Side-chain substitutions in a nanobody against an actinomycete protein

A surface that mixes aromatic rings with acidic and basic groups poses an awkward problem: a binder must cover the nonpolar parts without stranding a charge away from water or a partner. The site considered here, formed by helices and loops of a carboxymuconolactone decarboxylase family protein from Actinomycetes, is such a surface. All structures and binding outcomes below were computed, and none was measured in an experiment.

Target sequence: MARLTPVARRAAPPQVRAIYDDIFSPGRDPVAEPGTATGSPGDFWTVLANVPEIIVHARAFADDFVRSTSRELSRAQRELVIVRAAFNVESRFEYSQHRKFLRATGYPEEKADEIPVWTTSTAFSPQERVLLALTDEISLGGGRSQDITYDRLRAHFSEVAIVEASYIAAQYVMFGLLCRSLQLEYDAIPERCEEVTPQ

Starting nanobody (VHH) sequence: EVQLVESGGGLVQPGGSLRLSCTTSTSVFSEMAFGWYRQAPGKQRELVASISDEGITNYADSMKGRFTISRDNARNTVFLEMNNLTTEDTAVYYCNALLIKWEYMYDEYWGQGTQVTVSS

Predicted structure:
Amino acid sequence: MARLTPVARRAAPPQVRAIYDDIFSPGRDPVAEPGTATGSPGDFWTVLANVPEIIVHARAFADDFVRSTSRELSRAQRELVIVRAAFNVESRFEYSQHRKFLRATGYPEEKADEIPVWTTSTAFSPQERVLLALTDEISLGGGRSQDITYDRLRAHFSEVAIVEASYIAAQYVMFGLLCRSLQLEYDAIPERCEEVTPQ
Amino acid sequence: EVQLVESGGGLVQPGGSLRLSCTTSTSVFSEMAFGWYRQAPGKQRELVASISDEGITNYADSMKGRFTISRDNARNTVFLEMNNLTTEDTAVYYCNALLIKWEYMYDEYWGQGTQVTVSS
Repeated sequence: MARLTPVARRAAPPQVRAIYDDIFSPGRDPVAEPGTATGSPGDFWTVLANVPEIIVHARAFADDFVRSTSRELSRAQRELVIVRAAFNVESRFEYSQHRKFLRATGYPEEKADEIPVWTTSTAFSPQERVLLALTDEISLGGGRSQDITYDRLRAHFSEVAIVEASYIAAQYVMFGLLCRSLQLEYDAIPERCEEVTPQ
Repeated sequence: EVQLVESGGGLVQPGGSLRLSCTTSTSVFSEMAFGWYRQAPGKQRELVASISDEGITNYADSMKGRFTISRDNARNTVFLEMNNLTTEDTAVYYCNALLIKWEYMYDEYWGQGTQVTVSS
């Protein structure tokens, strides 16, 4: 159960109600009747709606970087970065949700299961390995990137794509920390991927 | 309100072929990713093949070369072409759809399943 009170539709200002209509269906109160077809209660949206600008920004970010088909990074590449960032932050909710998003891109589940151990795995291409390395430098290393990482990034990606990857990795550190601190909901079984916590 | 309707199952002899279809009337078909799953008696449901909204496919290792997933966005239909069937392919085949809506929000839908029986 989330630590803070979610915003009911009748208490929500107009801009929040508009977002609720898009996400949860017109007229629906997502506090009284939570969830999607699969039991994602929507606490990320309804709890953060206590500050309406946060969900306005989160919707714009999701539109531009999660749902968009026009970025330099493919959706699979963006979700790969997100899943690794979520693993590193230890947000079970963010990890589990974005494993589904990664699956929706056509990414093989067996390969995705190896993301926690990518450094010893043989499943990942050179392009994927450098994205994973950058993600680790941002999410575990505090942004202390090595020159060799950037040499390899430039060999595979445009500067625009490198900025996209960096921004997405950092954004999902922030989202993951919020999800953990506020105790936002987790995915329903059975599709839940097992998390491997670093020692 | 999204309903997935499978068809094309039935009885076939070993070595035979079947084409399964999964149809829905939703206006967001082109935004969905689809999968075919199967469940044999006494076994867990397993992925057979998947296809993204952009047409990217993935296959379980045991199905590679025999099964082909495809989609026709104009007809709101996903297909599974199954060739060189064996008795081990006998199962109920389920259509699955994922719709990514917003951050931390998705919808997942399952069909009722269609029986495929491979026997002489």

Residues are numbered sequentially along each chain, not by an antibody convention. Every substitution was made in the nanobody and compared with the parent sequence, meaning the best design up to that point.

In the starting model, the nanobody's CDR3 loop, from Ile100 to Tyr106, lay against a largely aromatic region of the target that included Phe44, Trp45 and Phe101. Its CDR2 loop met target Arg75 and the stretch from Thr105 to Pro108.

Trial 1. The substitutions S52Q, Y104W and Y106Q made predicted binding much weaker. In the parent, Ser52 rested against target Thr105, while Tyr104 sat among target Phe44, Phe93, Gln97, His98 and Cys179 and hydrogen-bonded to Glu94. Tyr106 covered target Gln97, Lys100 and Phe101. The variant could not be placed reliably, so its contacts were unknown and no single change could be blamed.

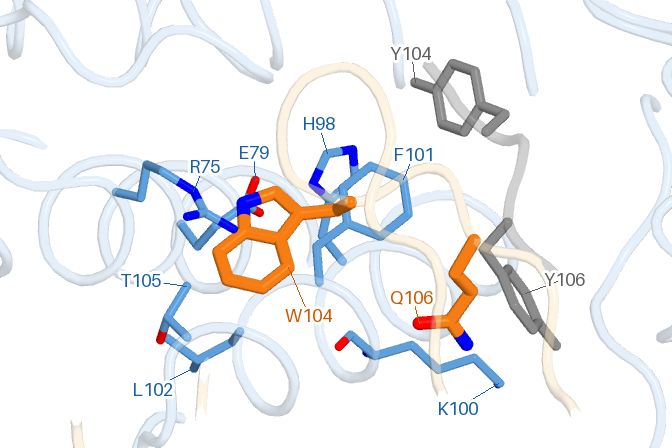
Y104W and Y106Q laid onto the parent's pose near target His98, Lys100 and Phe101, with old side chains in gray, new ones in orange and target residues in blue. Each close-up shows one of several predicted models, with close polar atoms joined by dashes; some don't hold up in repeat predictions, and the text doesn't count them.

Trial 2. With I56V, Y104L and E108R, the modelled interaction became far weaker, and no dependable pose emerged. Valine shortened the side chain touching target Gly106, and leucine lacked the ring and hydroxyl of Tyr104. Arginine removed an acid that had been close to target Glu191, but any benefit was hidden in the combined result.

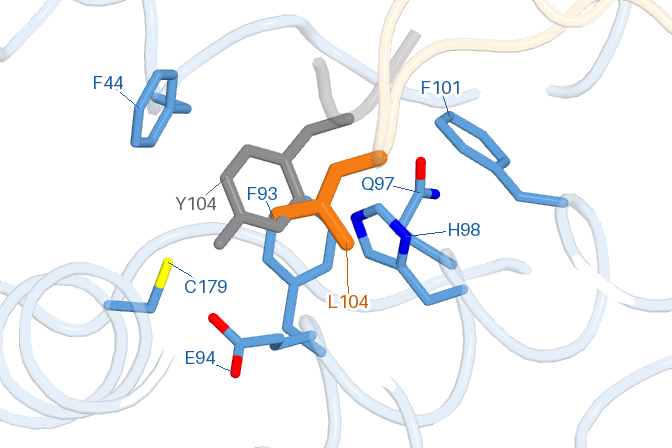
Y104L laid onto the parent's pose, with target Phe44, Phe93, Glu94 and His98.

Trial 3. Y104Q with Y106I was expected to reduce affinity greatly. Gln104 kept the hydrogen bond to target Glu94 and still touched Phe44 and Phe93, but gave up Gln97, His98 and Cys179. Ile106 retained target Lys100 and Phe101 while losing Gln97 and a backbone hydrogen bond to Thr36. The nanobody's Glu103 also came near target Glu94, a like charge. New framework contacts, from Tyr37 to target Arg103 and Leu47 to target Glu109, apparently did not compensate.

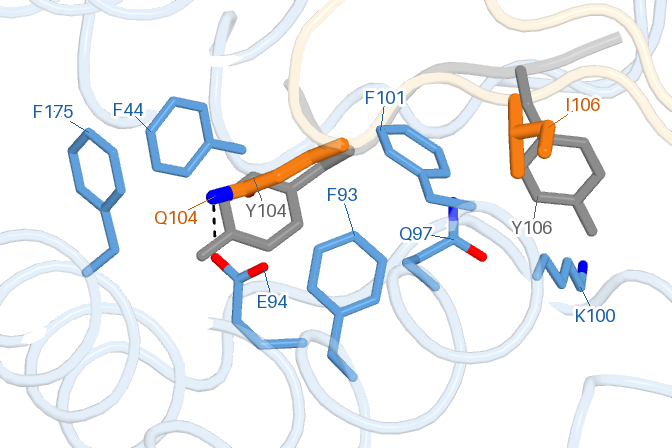
Y104Q and Y106I with target Phe44, Phe93, Glu94, Lys100 and Phe101.

Trial 4. Predicted binding fell sharply after S52R and Y106K, and the model settled on no clear arrangement. A long cation replaced the small serine beside target Thr105, and another replaced the ring lying on target Lys100 and Phe101. Crowding at the first position or repulsion at the second was plausible, although neither was tested alone.

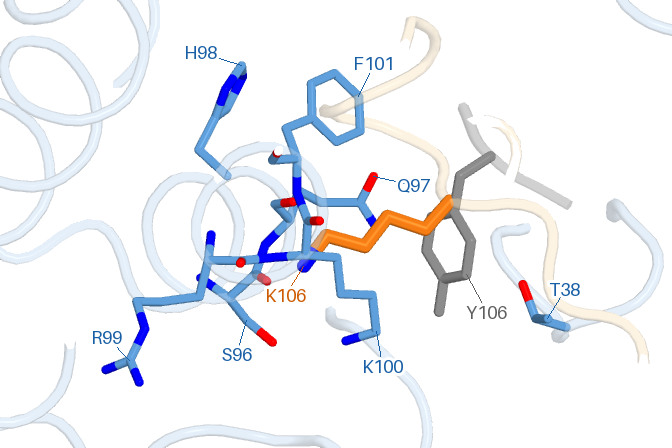
Y106K laid onto the parent's pose, with target Gln97, Lys100 and Phe101.

Trial 5. K101S, made by itself, left the modelled interaction much weaker and the pose uncertain. Lys101 had hydrogen-bonded to target Arg67 through its backbone, which serine could in principle also do. The contacts therefore did not explain the loss.

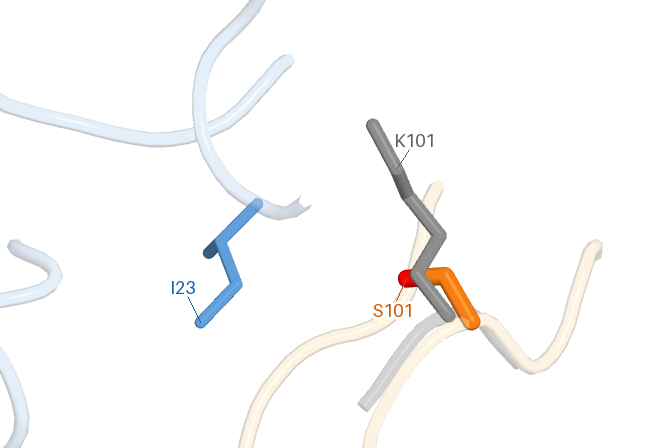
K101S with target Ile23.

Trial 6. The combination S52L, D53N and Y104F was expected to reduce affinity substantially and gave no trustworthy pose. Leucine added bulk beside target Thr105, and asparagine neutralized the Asp53 charge that had paired with target Arg75. Phenylalanine kept the ring at 104 but lacked a hydroxyl to offer target Glu94. Even changes that preserve shape can thus remove polar partners, though their separate costs were unresolved.

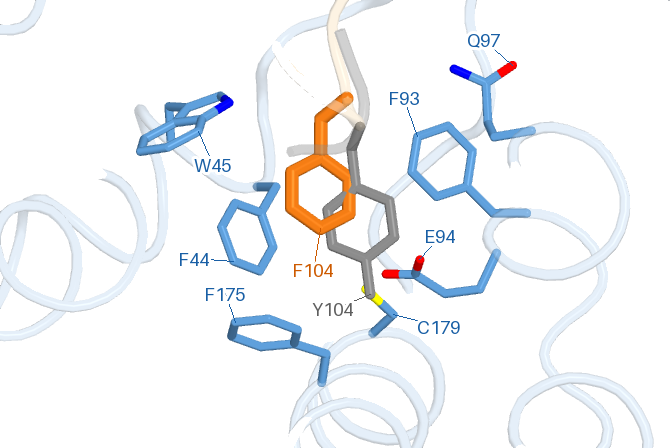
Y104F with target Phe44, Trp45, Phe93 and Glu94.

Trial 7. For E54R alone, predicted binding was far weaker. Glu54 had joined Asp53 in forming salt bridges to target Arg75. The variant had no reliable pose, but the likely cause was that charge reversal turned an attraction into a repulsion between two arginines.

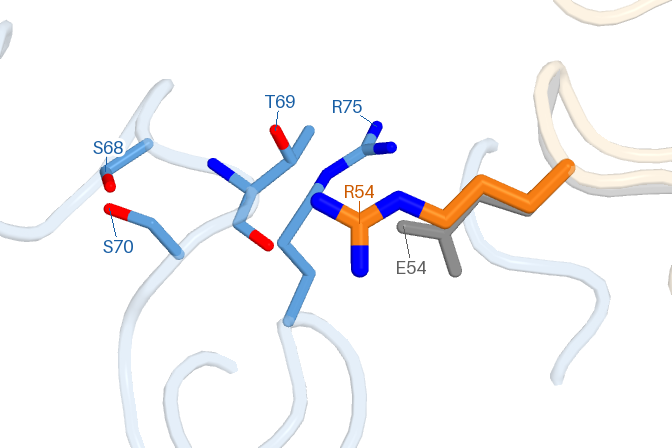
E54R laid onto the parent's pose, with target Thr69 and Arg75.

Trial 8. D53Q, Y104V and M105Y together greatly weakened the modelled interaction, leaving the complex poorly defined. Glutamine removed a charge facing target Arg75, and valine offered no hydrogen-bonding side chain to target Glu94. Flexible Met105 had fitted against target Ile23, Phe24, Thr36 and Trp45, where a rigid ring may have been harder to accommodate.

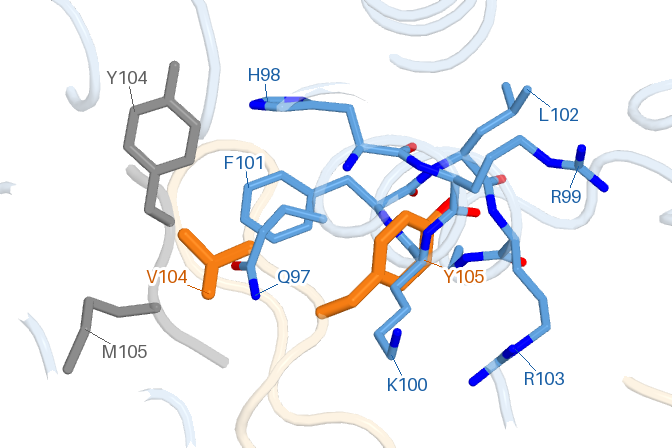
M105Y and Y104V laid onto the parent's pose, with target Gln97, His98, Lys100 and Phe101.

Trial 9. Y104W paired with M105R brought a large drop in expected affinity, again without a credible pose. Tryptophan may have been too large for the space beside target Phe44 and Phe93. Alternatively, arginine may have been ill suited to the mostly nonpolar surroundings of Met105.

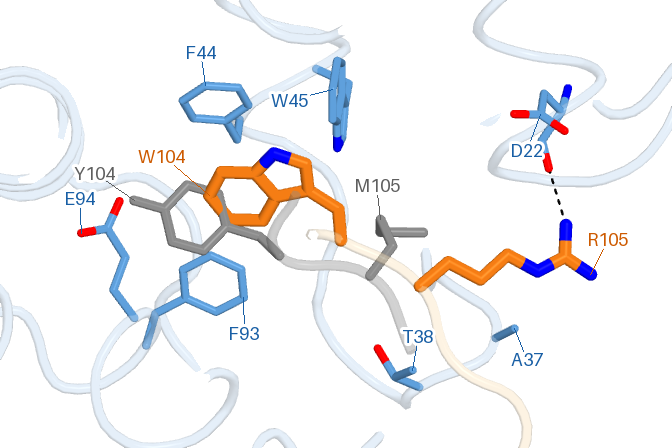
Y104W and M105R with target Phe44, Trp45, Phe93 and Glu94.

Trial 10. S50N made predicted binding stronger. Ser50, in CDR2, had made no consistent contact, whereas Asn50 hydrogen-bonded to the backbone of target Arg103. The longer amide probably bridged a gap that the serine hydroxyl could not. The nanobody's Tyr109 also gained contact with target Thr38. This variant became the parent sequence.

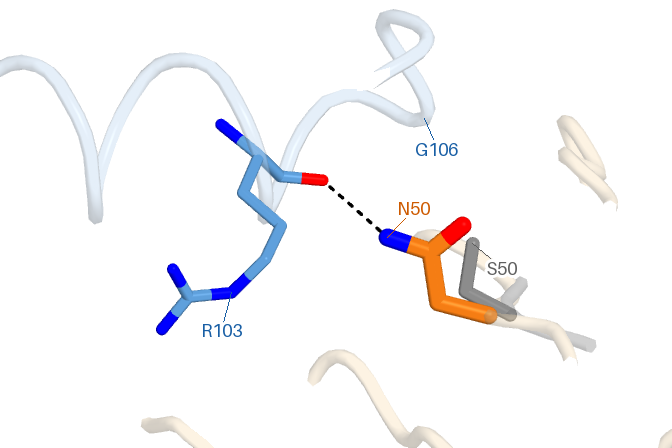
S50N with target Arg103 and Gly106.

Trial 11. When S52D, Y104G and E108L were introduced, the modelled interaction became much weaker and could not be assigned a firm geometry. Aspartate put a charge beside target Thr105, and Glu108 had only grazed target Thr38 and Arg103. Glycine removed the whole side chain at 104 and may have loosened the loop, making it a reasonable but unproven suspect.

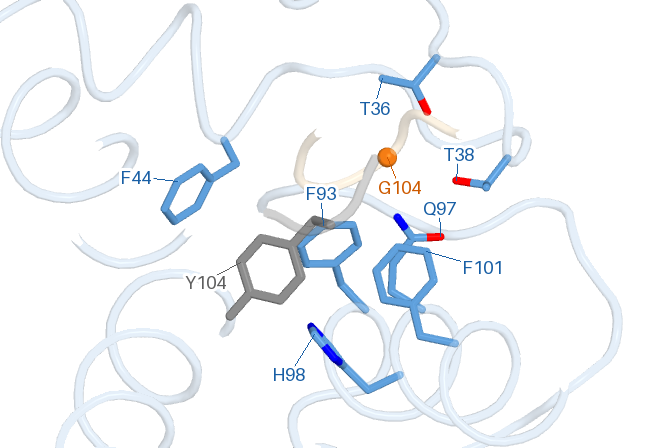
Y104G with target Phe44, Phe93, Gln97 and His98.

Trial 12. Y104N on its own was expected to reduce affinity severely. Asn104 preserved the hydrogen bonds to target Glu94 and Gln97 and still touched Phe44 and Phe93, but no longer reached His98 or Cys179. Elsewhere, the nanobody's Glu103 approached target Glu94, and its Glu108 gained a salt bridge to target Arg103. In this parent, the smaller side chain seemingly left packing losses that the polar contacts could not offset.

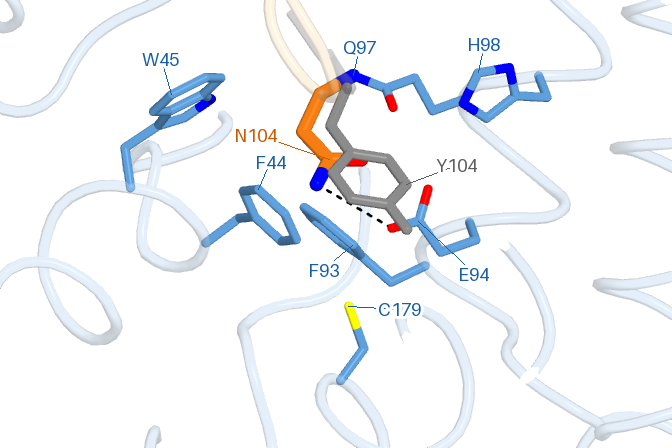
Y104N with target Phe44, Phe93, Glu94, His98 and Cys179.

Trial 13. With N58A, W102S and E103G, predicted binding was stronger. Ala58 touched target Pro108, as asparagine had. Ser102 exchanged the broad packing of tryptophan, which had included target Ile23 and Trp45, for hydrogen bonds to target Arg59 and Asp63. Gly103 kept a backbone hydrogen bond to target Trp45 but lost the glutamate's bonds to His98 and Tyr172. The nanobody's Tyr104 left target Phe93 and Glu94 to lie against Trp45, Phe61, Ala62, Val66 and Phe175, while Asn50 added a bond to the backbone of target Tyr107. Smaller residues may have let the loop reseat, but no one substitution could be credited. All three were carried forward.

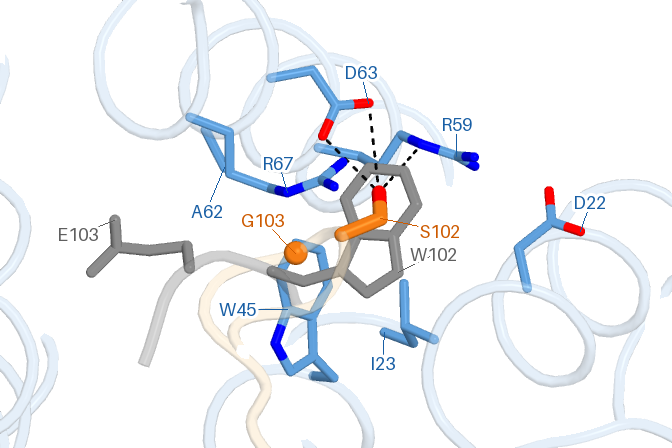
W102S and E103G with target Ile23, Trp45, Arg59 and Asp63.

Trial 14. D53T and A58P led to far weaker predicted binding and an unresolved pose. Threonine could not reproduce the salt bridge from Asp53 to target Arg75. Proline, which restricts the backbone and lacks an amide hydrogen, may also have distorted the nanobody where it met target Pro108.

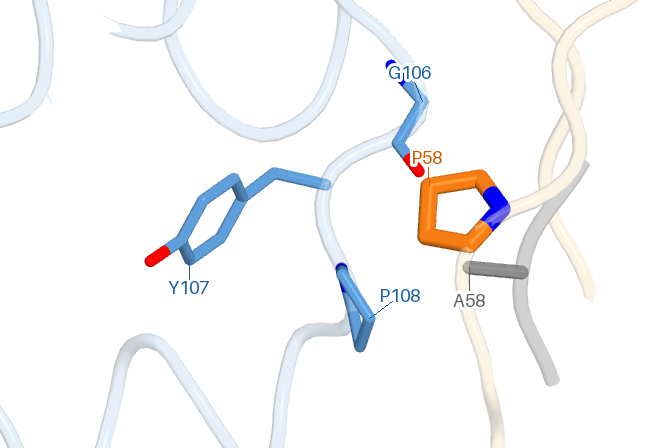
A58P laid onto the parent's pose, with target Gly106, Tyr107 and Pro108.

Trial 15. A large reduction in affinity was expected from N50K, D53S and Y106F, for which no convincing complex was obtained. Lysine replaced the amide bonded to the target backbone and put a positive charge by target Arg103. Serine removed an acid from beside target Arg75. Tyr106 had hydrogen-bonded through its backbone, to target Thr36 and Ser40, so losing its hydroxyl was the least obvious explanation.

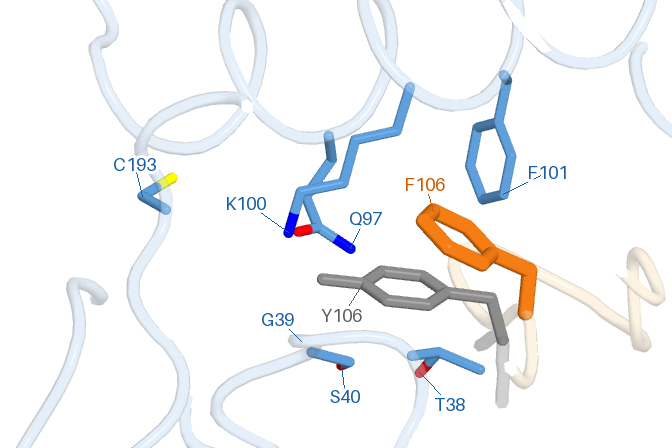
Y106F with target Ser40, Gln97, Lys100 and Phe101.

Trial 16. The modelled interaction grew much weaker with I100P, G103A and M105S. Pro100 kept target Phe101 but lost Arg67. Ala103 touched target Ala62 and made its backbone hydrogen bond to His98 instead of Trp45. Ser105 only brushed the target, where methionine had rested on Ile23, Phe24, Thr36 and Ser40. The nanobody's Asn50 also lost its bond to target Tyr107. Thinner nonpolar packing probably contributed, despite new contacts from Lys101 to target Asp22 and Ile23.

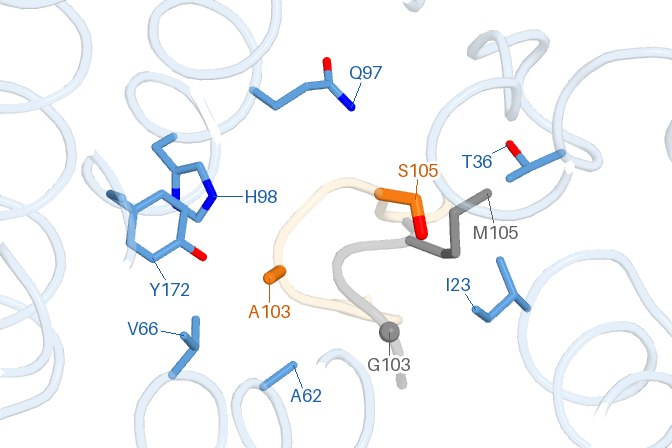
M105S and G103A with target Ile23, Thr36, Ala62 and His98.

Trial 17. G103E with Y104N was expected to enhance affinity, and the pair was retained. The restored Glu103 hydrogen-bonded to target His98 and Tyr172 and lay against Trp45 and Phe175, although it was near the like charge of Glu94. Asn104 left the surface that tyrosine had covered around target Ala62 and Val66, settling against Phe44, Phe93 and Gln97 with hydrogen bonds to Trp45 and Glu94. The nanobody's Ser102 now touched target Ile23 and Trp45. This sequence differed from the trial 12 variant only by N58A and W102S, so the value of Asn104 appeared to depend on one or both. Room freed by removing the nearby tryptophan was a plausible reason.

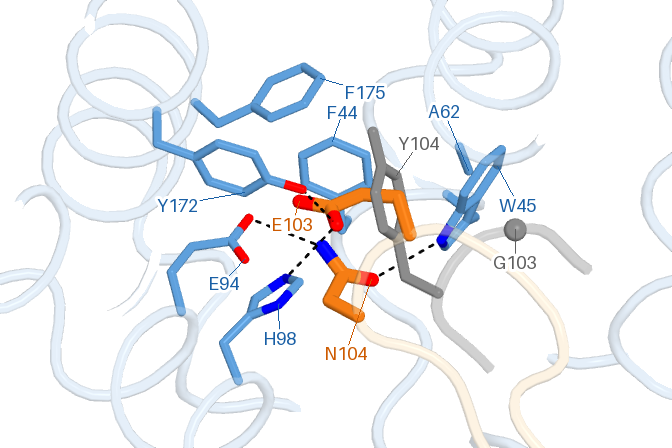
Y104N and G103E with target Phe44, Trp45, Glu94, His98 and Tyr172.

The trial 17 design was the best overall. It differed from the start by S50N, N58A, W102S and Y104N, and its predicted binding was much stronger, with a confidently modelled interface.

Final sequence: EVQLVESGGGLVQPGGSLRLSCTTSTSVFSEMAFGWYRQAPGKQRELVANISDEGITAYADSMKGRFTISRDNARNTVFLEMNNLTTEDTAVYYCNALLIKSENMYDEYWGQGTQVTVSS

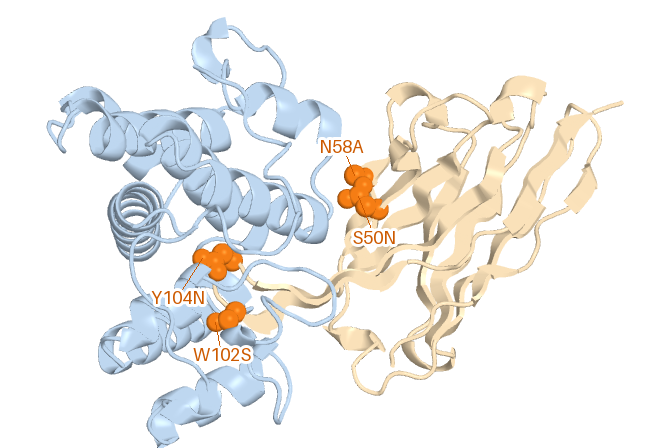
The whole final complex, with the target in pale blue, the nanobody in pale orange and side chains that differ from the start as orange spheres.

For this target, the predictions favored a CDR3 that placed polar groups within the aromatic region: Glu103 toward target His98 and Tyr172, and Asn104 toward target Trp45 and Glu94. That arrangement was favored with small residues at nanobody positions 102 and 58, whereas tyrosine was preferred at 104 while Trp102 and Asn58 remained. Around it, the best model kept flexible, nonpolar Met105 on target Ile23, Phe24 and Trp45, with Ile100 and aromatic Tyr106 on target Phe101. In CDR2, the predictions favored an amide at 50 to reach the backbone of target Arg103, and acids at 53 and 54 facing target Arg75.

The clearest things to avoid were a positive charge at nanobody position 54 and serine in place of Lys101. Replacing Ser52, Asp53, Met105 or Tyr106, or introducing proline at 58 or 100, was also disfavored in the predictions, but only in combinations, which makes those warnings less certain.